# Fitting a helical minibinder to a bacterial response regulator

The target, a bacterial response regulator or one domain of it, poses a problem of mixed chemistry. Its helices and strands present leucines, isoleucines and phenylalanines, interspersed with polar and charged groups. A binder has to cover the oily surface with side chains of matching shape, while leaving polar atoms either a partner or access to water.

Target sequence: MSKILIIEDERDIEELLRFFLEDSGYEVAVARDGLEGITAFQKDRYDLILLDIMLPKIDGFAVCELIRKESNIPVIMTGKKERMKSGCWPAI

Starting minibinder, 88 residues: MSREERVERLLAALIQLFEEHPEPSDEEFRRVFREQGLSAAEGLAELIELILRYGKDPKYRRIFSRTLRFLIKELLEEHRRRRRRRSQ

At the outset, the binder touches the target mainly through helices 3 and 4. Each round adds mutations to the reference, meaning the best design so far. All structures and binding effects described here come from computation, and none has been measured in a laboratory.

## Round 1: I48->L, L52->I and G55->V

Computed binding goes down with these mutations, so the starting design remains the reference. On binder helix 3, I48 rests against target L50 and T78, whereas leucine keeps only L50. Binder L52 covers target I13 and L17, while isoleucine just grazes I13 and L16.

The new loop valine meets target L16, but binder R69 loses its backbone hydrogen bond to target Y26. Looser packing may explain the decline: leucine and isoleucine are equal in size but branch differently.

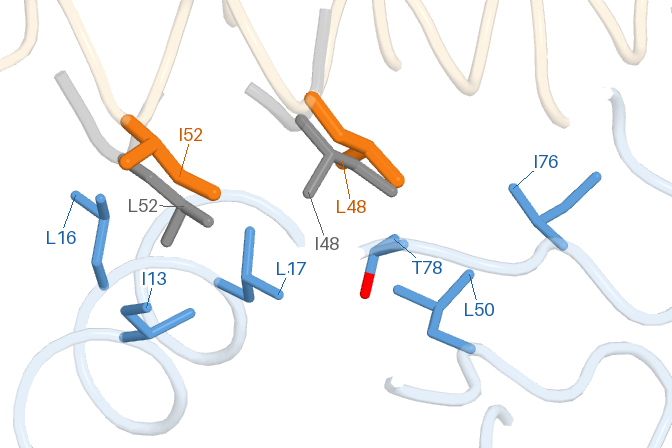
I48->L and L52->I near target I13, L17, L50 and T78, with old side chains gray, new ones orange and target residues blue. The close-ups each come from a single predicted structure, whose polar contacts are dashed; the description keeps to bonds found in a majority of the models.

## Round 2: G55->Y, L68->I and I72->F

The predicted effect is strongly negative, and the set is dropped. In the reference, helix 4 places L68 against target F20 and L21, and I72 against target I4, Y26 and L48. The variant cannot be positioned reliably, so its contacts are unknown. Two added rings and a shifted branch could plausibly crowd the interface.

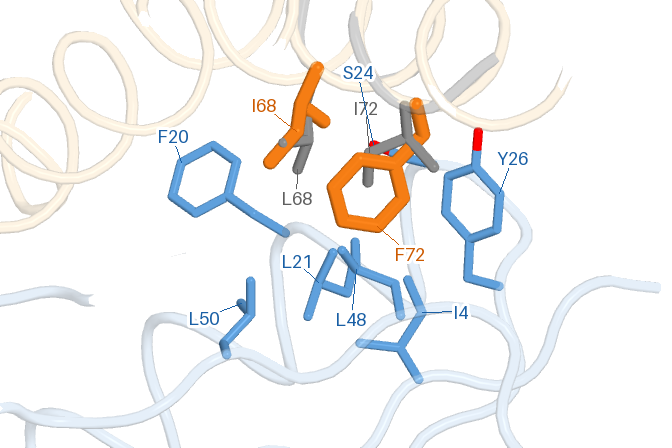
I72->F and L68->I, laid onto the earlier design's pose, near target I4, F20, L21, Y26 and L48.

## Round 3: L52->F, G55->Y and R86->H

This combination is predicted to weaken binding greatly and is discarded. Before mutation, binder L52 sits on target I13 and L17, G55 skims target L16 and F20, and R86 brushes target N72. No dependable complex emerges afterward. Tyrosine at 55 recurs from round 2, suggesting that this loop accommodates bulk poorly, although the accompanying mutations may also contribute.

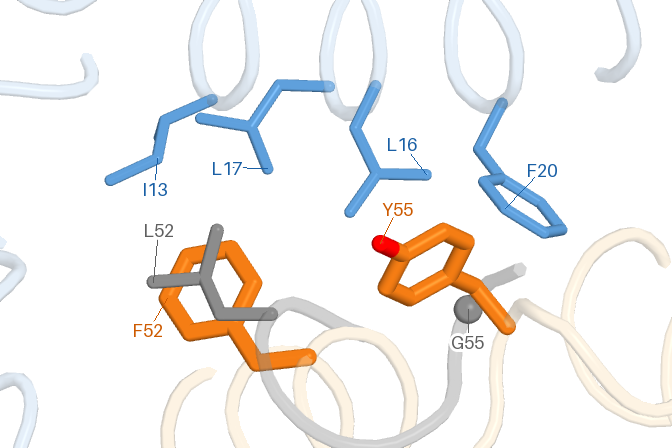
L52->F and G55->Y beside target I13, L16, L17 and F20.

## Round 4: R61->K, R69->K and S87->P

Computed binding goes up, and all three mutations enter the reference. On helix 4, K61 preserves arginine's contact with target F19 and adds a salt bridge to target D23. Lysine suits such a spot because its carbon chain can lie on a ring while its charged tip reaches an acid.

Binder K69 retains the backbone hydrogen bond to target Y26 but gives up the bond to S24. P87 makes no lasting contact, and binder H79 gains a hydrogen bond to the backbone of target N72. The salt bridge is a plausible contributor, though its effect is not isolated.

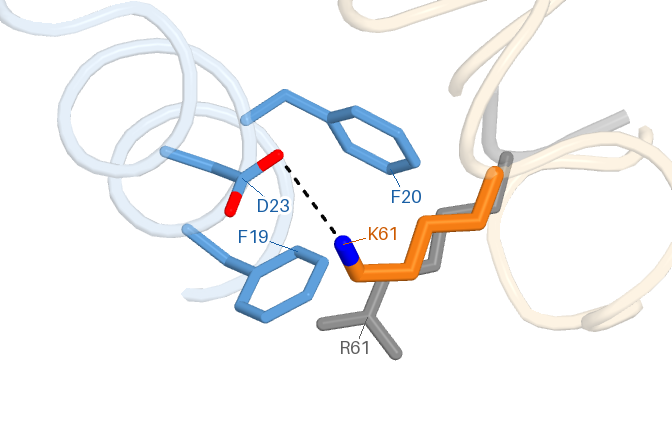
R61->K with target F19, F20 and D23.

## Round 5: I51->R, K61->V and F64->Y

These mutations are expected to hurt severely, and none is kept. Binder I51 and F64 normally share target F20, with I51 also covering target L16. The variant has no trustworthy placement. Chemically, arginine brings charge to an oily patch, tyrosine adds a hydroxyl there, and valine cannot form the salt bridge to target D23. Any of these could be costly.

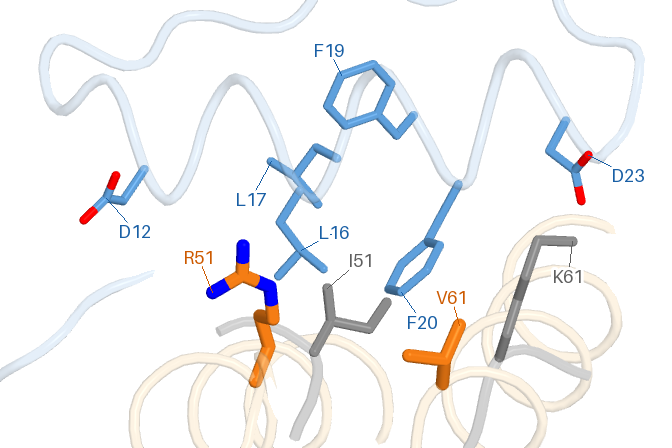
I51->R and K61->V near target L16, F19, F20 and D23.

## Round 6: R3->Q, K69->S and H79->D

Predicted binding is essentially unchanged, so the reference stands. On helix 1, glutamine loses R3's faint contact with target G79 and K81. On helix 4, S69 no longer hydrogen-bonds to target Y26, and D79 keeps target P74 while releasing N72 and I73. These lost contacts apparently contribute little in this setting.

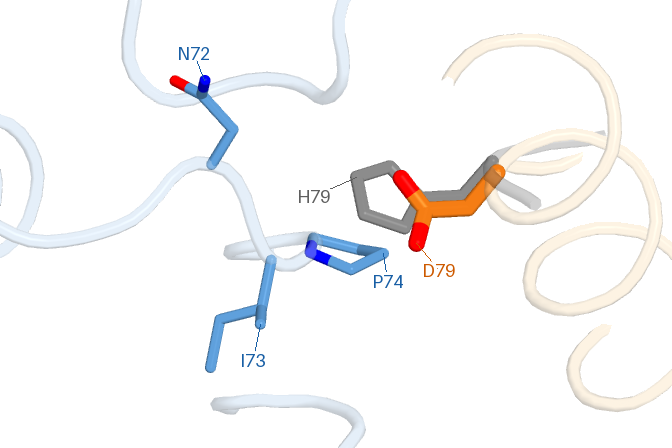
H79->D beside target N72, I73 and P74.

## Round 7: R3->Y, I72->T and K73->R

Here the predicted effect is negative, and the variant is set aside. Binder I72 touches target Y26 and L48, but the smaller, more polar threonine reaches only Y26. Binder position 73 stays at the fringe of that tyrosine. Although Y3 gains target K81 and binder R82 gains target I92, the lost hydrophobic packing at 72 may matter more.

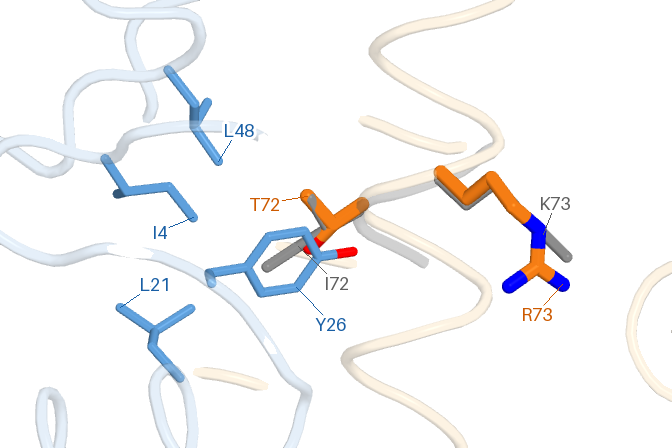
I72->T and K73->R among target I4, L21, Y26 and L48.

## Round 8: L52->I, K73->D and R83->N

Together these are predicted to strengthen binding, and the variant becomes the reference. Binder K73 only grazes target Y26, whereas D73 hydrogen-bonds to it. Farther along helix 4, N83 hydrogen-bonds to target N72, where arginine has no steady partner. Both short side chains offer good partners for polar groups.

Meanwhile, binder I52 holds target I13 but loses L17, and binder H79 loses its hydrogen bond to target N72. The new polar pairings probably outweigh those losses.

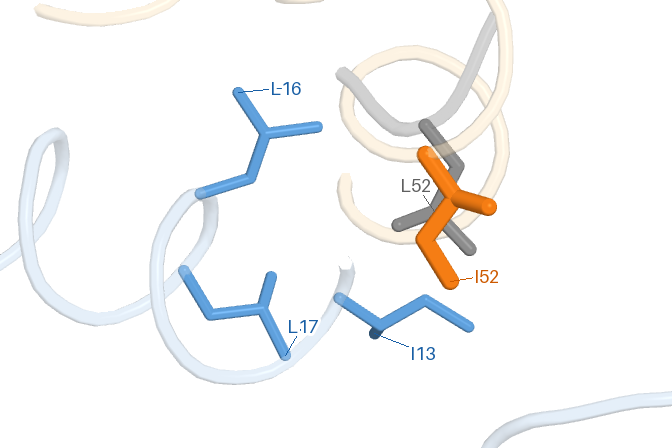
L52->I next to target I13, L16 and L17.

## Round 9: M1->P, L50->V and K56->R

Computed binding stays level, and the mutations are not retained. In the binder loop, R56 settles onto target L16, which lysine merely brushes. P1 skims target R83, and binder position 50 remains out of contact. Binder E49 gains a hydrogen bond to the backbone of target G79, but binder R6 approaches the similarly charged target R83, so small effects may cancel.

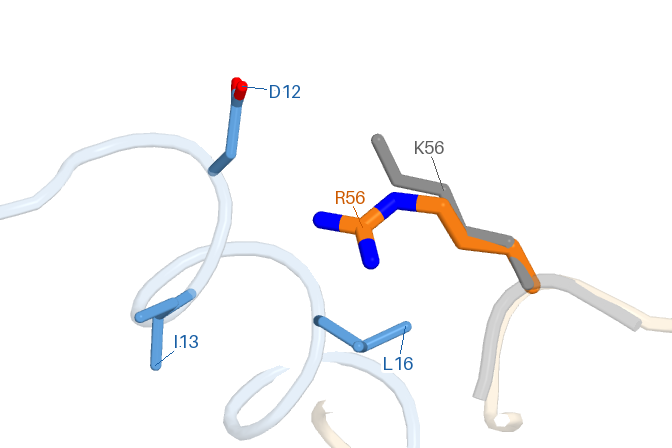
K56->R near target D12, I13 and L16.

## Round 10: K56->R, E77->A and R86->P

The predicted effect is neutral, leaving the reference in place. Binder R56 again leans on target L16, while binder positions 77 and 86 have no stable target contact before or after. Closer contact from this loop seems to add little.

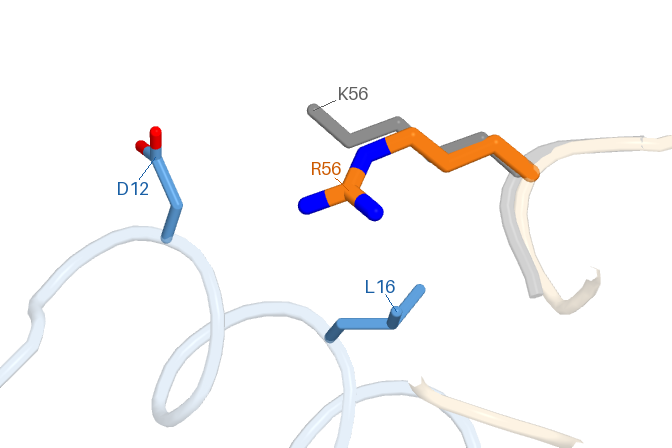
K56->R with target D12 and L16.

## Round 11: L44->F, K69->R and H79->Q

This set is expected to hurt binding and is not carried forward. On helix 3, L44 contacts target I76, and phenylalanine extends that reach to target L48 and L50. R69 and Q79 add hydrogen bonds to the backbones of target S24 and N72, respectively, though Q79 loses target I73.

Elsewhere, binder I72 loses target L48 and binder L75 loses target P74. The larger ring may displace helix 4, a reason to check a mutation's neighbors as well as its own contacts.

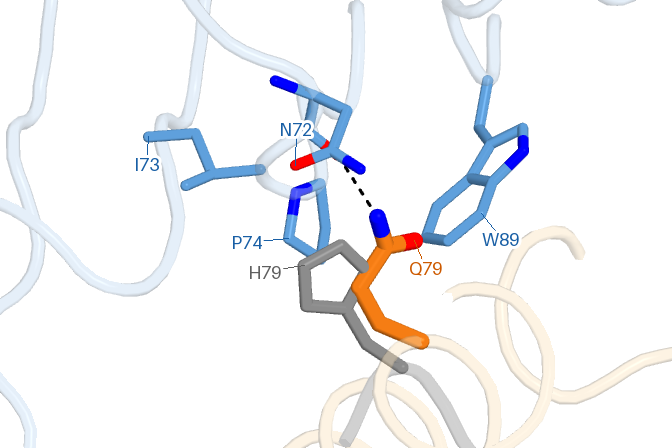
H79->Q among target N72, I73, P74 and W89.

## Round 12: M1->P, K56->R and R66->A

Modelled binding hardly moves, and the reference holds. Binder R56 once more rests on target L16, P1 lightly meets target K85, and position 66 on helix 4 has no steady partner in either form. Arginine at 56 has now appeared in three combinations without a clear predicted benefit.

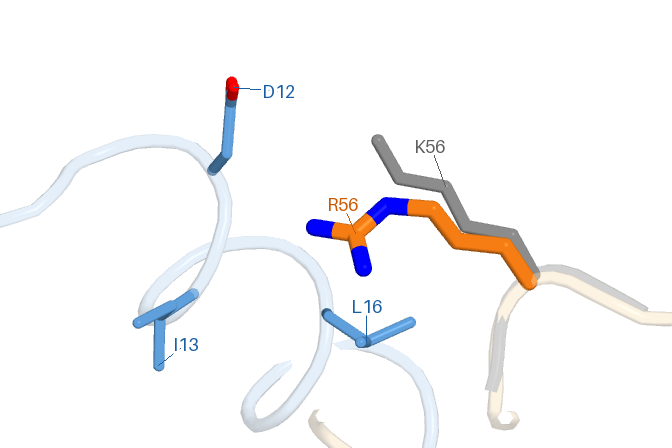
K56->R alongside target D12, I13 and L16.

## Round 13: R3->F, R6->L and E42->D

These mutations are expected neither to help nor to hurt, and they are left out. Binder position 3 exchanges a hydrogen bond to the backbone of target G79 for packing along target K80 through R83. From previously unengaged positions, L6 reaches target R83 and D42 hydrogen-bonds to target S86. The contacts do not explain why this broader footprint brings no gain.

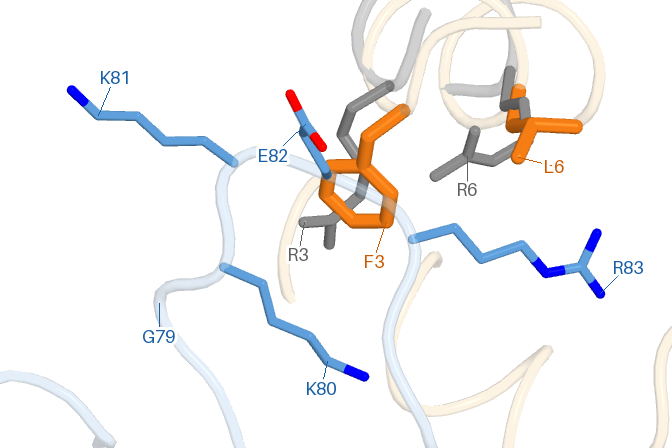
R3->F and R6->L along target G79, K80, K81, E82 and R83.

## Round 14: A45->T, I51->V and D73->E

Computed binding holds steady, so nothing is adopted. On helix 3, T45 only skirts the target, much as alanine does, and V51 preserves isoleucine's contacts with target L16 and F20. Binder E73 keeps the hydrogen bond to target Y26 and also lies against it, while binder I72 loses target I4. Preserving chemical character seems sufficient at 51 and 73.

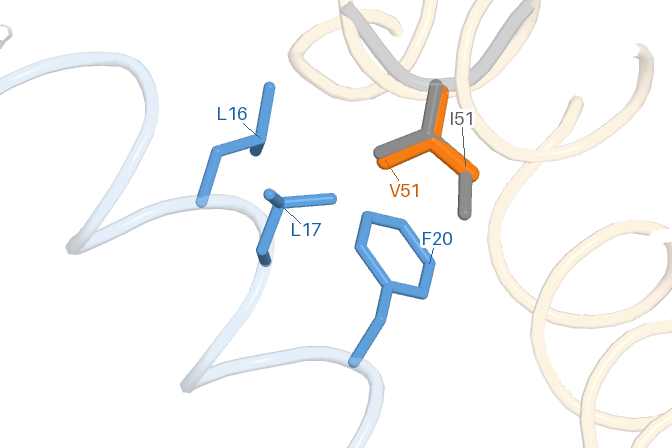
I51->V beside target L16, L17 and F20.

## Round 15: A41->S, I52->L and R66->A

No appreciable change in binding is predicted, and the reference is kept. Binder L52 recovers target L17 alongside I13. S41 meets target A91 in place of alanine's glancing contacts with I76 and W89. Binder position 66 stays unengaged, and binder L75 loses target I76. Either isomer appears acceptable at 52, which suggests that the predicted gain in round 8 owes more to the polar mutations.

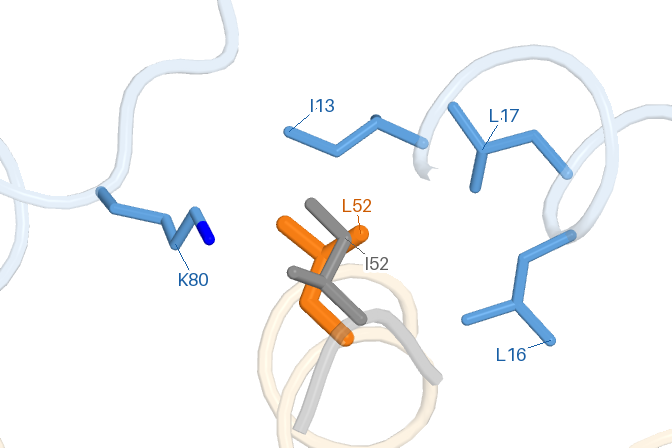
I52->L near target I13, L16, L17 and K80.

## Round 16: F29->Y, A40->P and K61->H

The predicted effect is negligible, and the reference stays as it is. Binder positions 29 and 40, on helices 2 and 3, remain without steady target contacts. H61 gives up lysine's salt bridge to target D23 but lies against both F19 and F20. Ring packing may compensate for the missing charge pair.

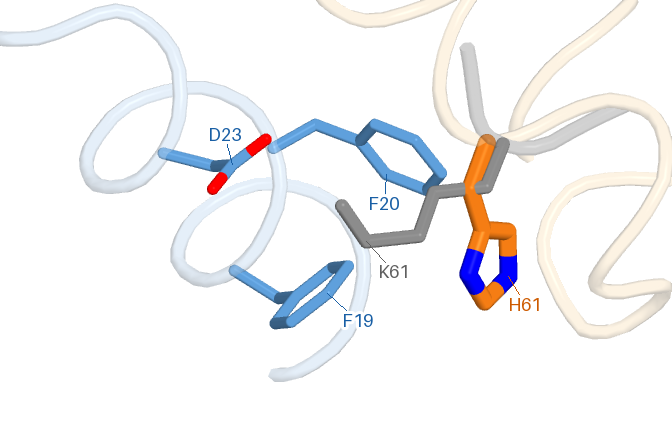
K61->H with target F19, F20 and D23.

## The resulting design

The best design is the reference from round 8, carrying L52->I, R61->K, R69->K, K73->D, R83->N and S87->P. Its computed binding is far better than that of the starting design, and its interface is predicted with confidence.

Final sequence: MSREERVERLLAALIQLFEEHPEPSDEEFRRVFREQGLSAAEGLAELIELIIRYGKDPKYKRIFSRTLKFLIDELLEEHRRRNRRRPQ

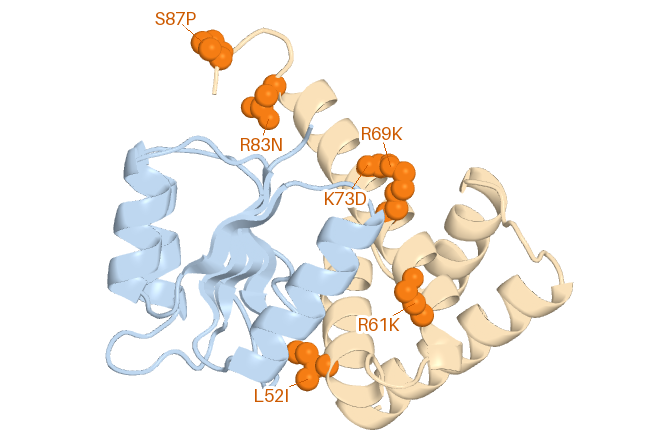
The whole final complex, with the target pale blue, the binder pale orange and side chains that differ from the start as orange spheres.

## What this target wants from a binder

The predictions favor a hydrophobic core of mostly aliphatic side chains. On binder helix 3, L44 and I48 cover target I76, L17, L50 and T78. Isoleucine or valine at 51 meets target L16 and F20, and leucine or isoleucine at 52 meets target I13. On helix 4, F64 and L68 gather around target F20, I72 spans target I4, Y26 and L48, and L75 covers target P74 and I76.

Around that core, the favored design supplies matched polar partners: K61 and S65 for target D23, an acidic side chain at 73 for target Y26, and N83 for target N72. Histidine also appears acceptable at 61. Extra contacts from helix 1 or binder position 56 bring no clear predicted reward.

The predictions disfavor combinations that put aromatic rings at binder positions 44, 52 or 72, bulk in place of G55, charge at 51, or a small polar residue at 72. Because these mutations come in groups, each warning is an inference. Overall, the predictions favor preserving the fit of the core while refining the polar pairings at its edge.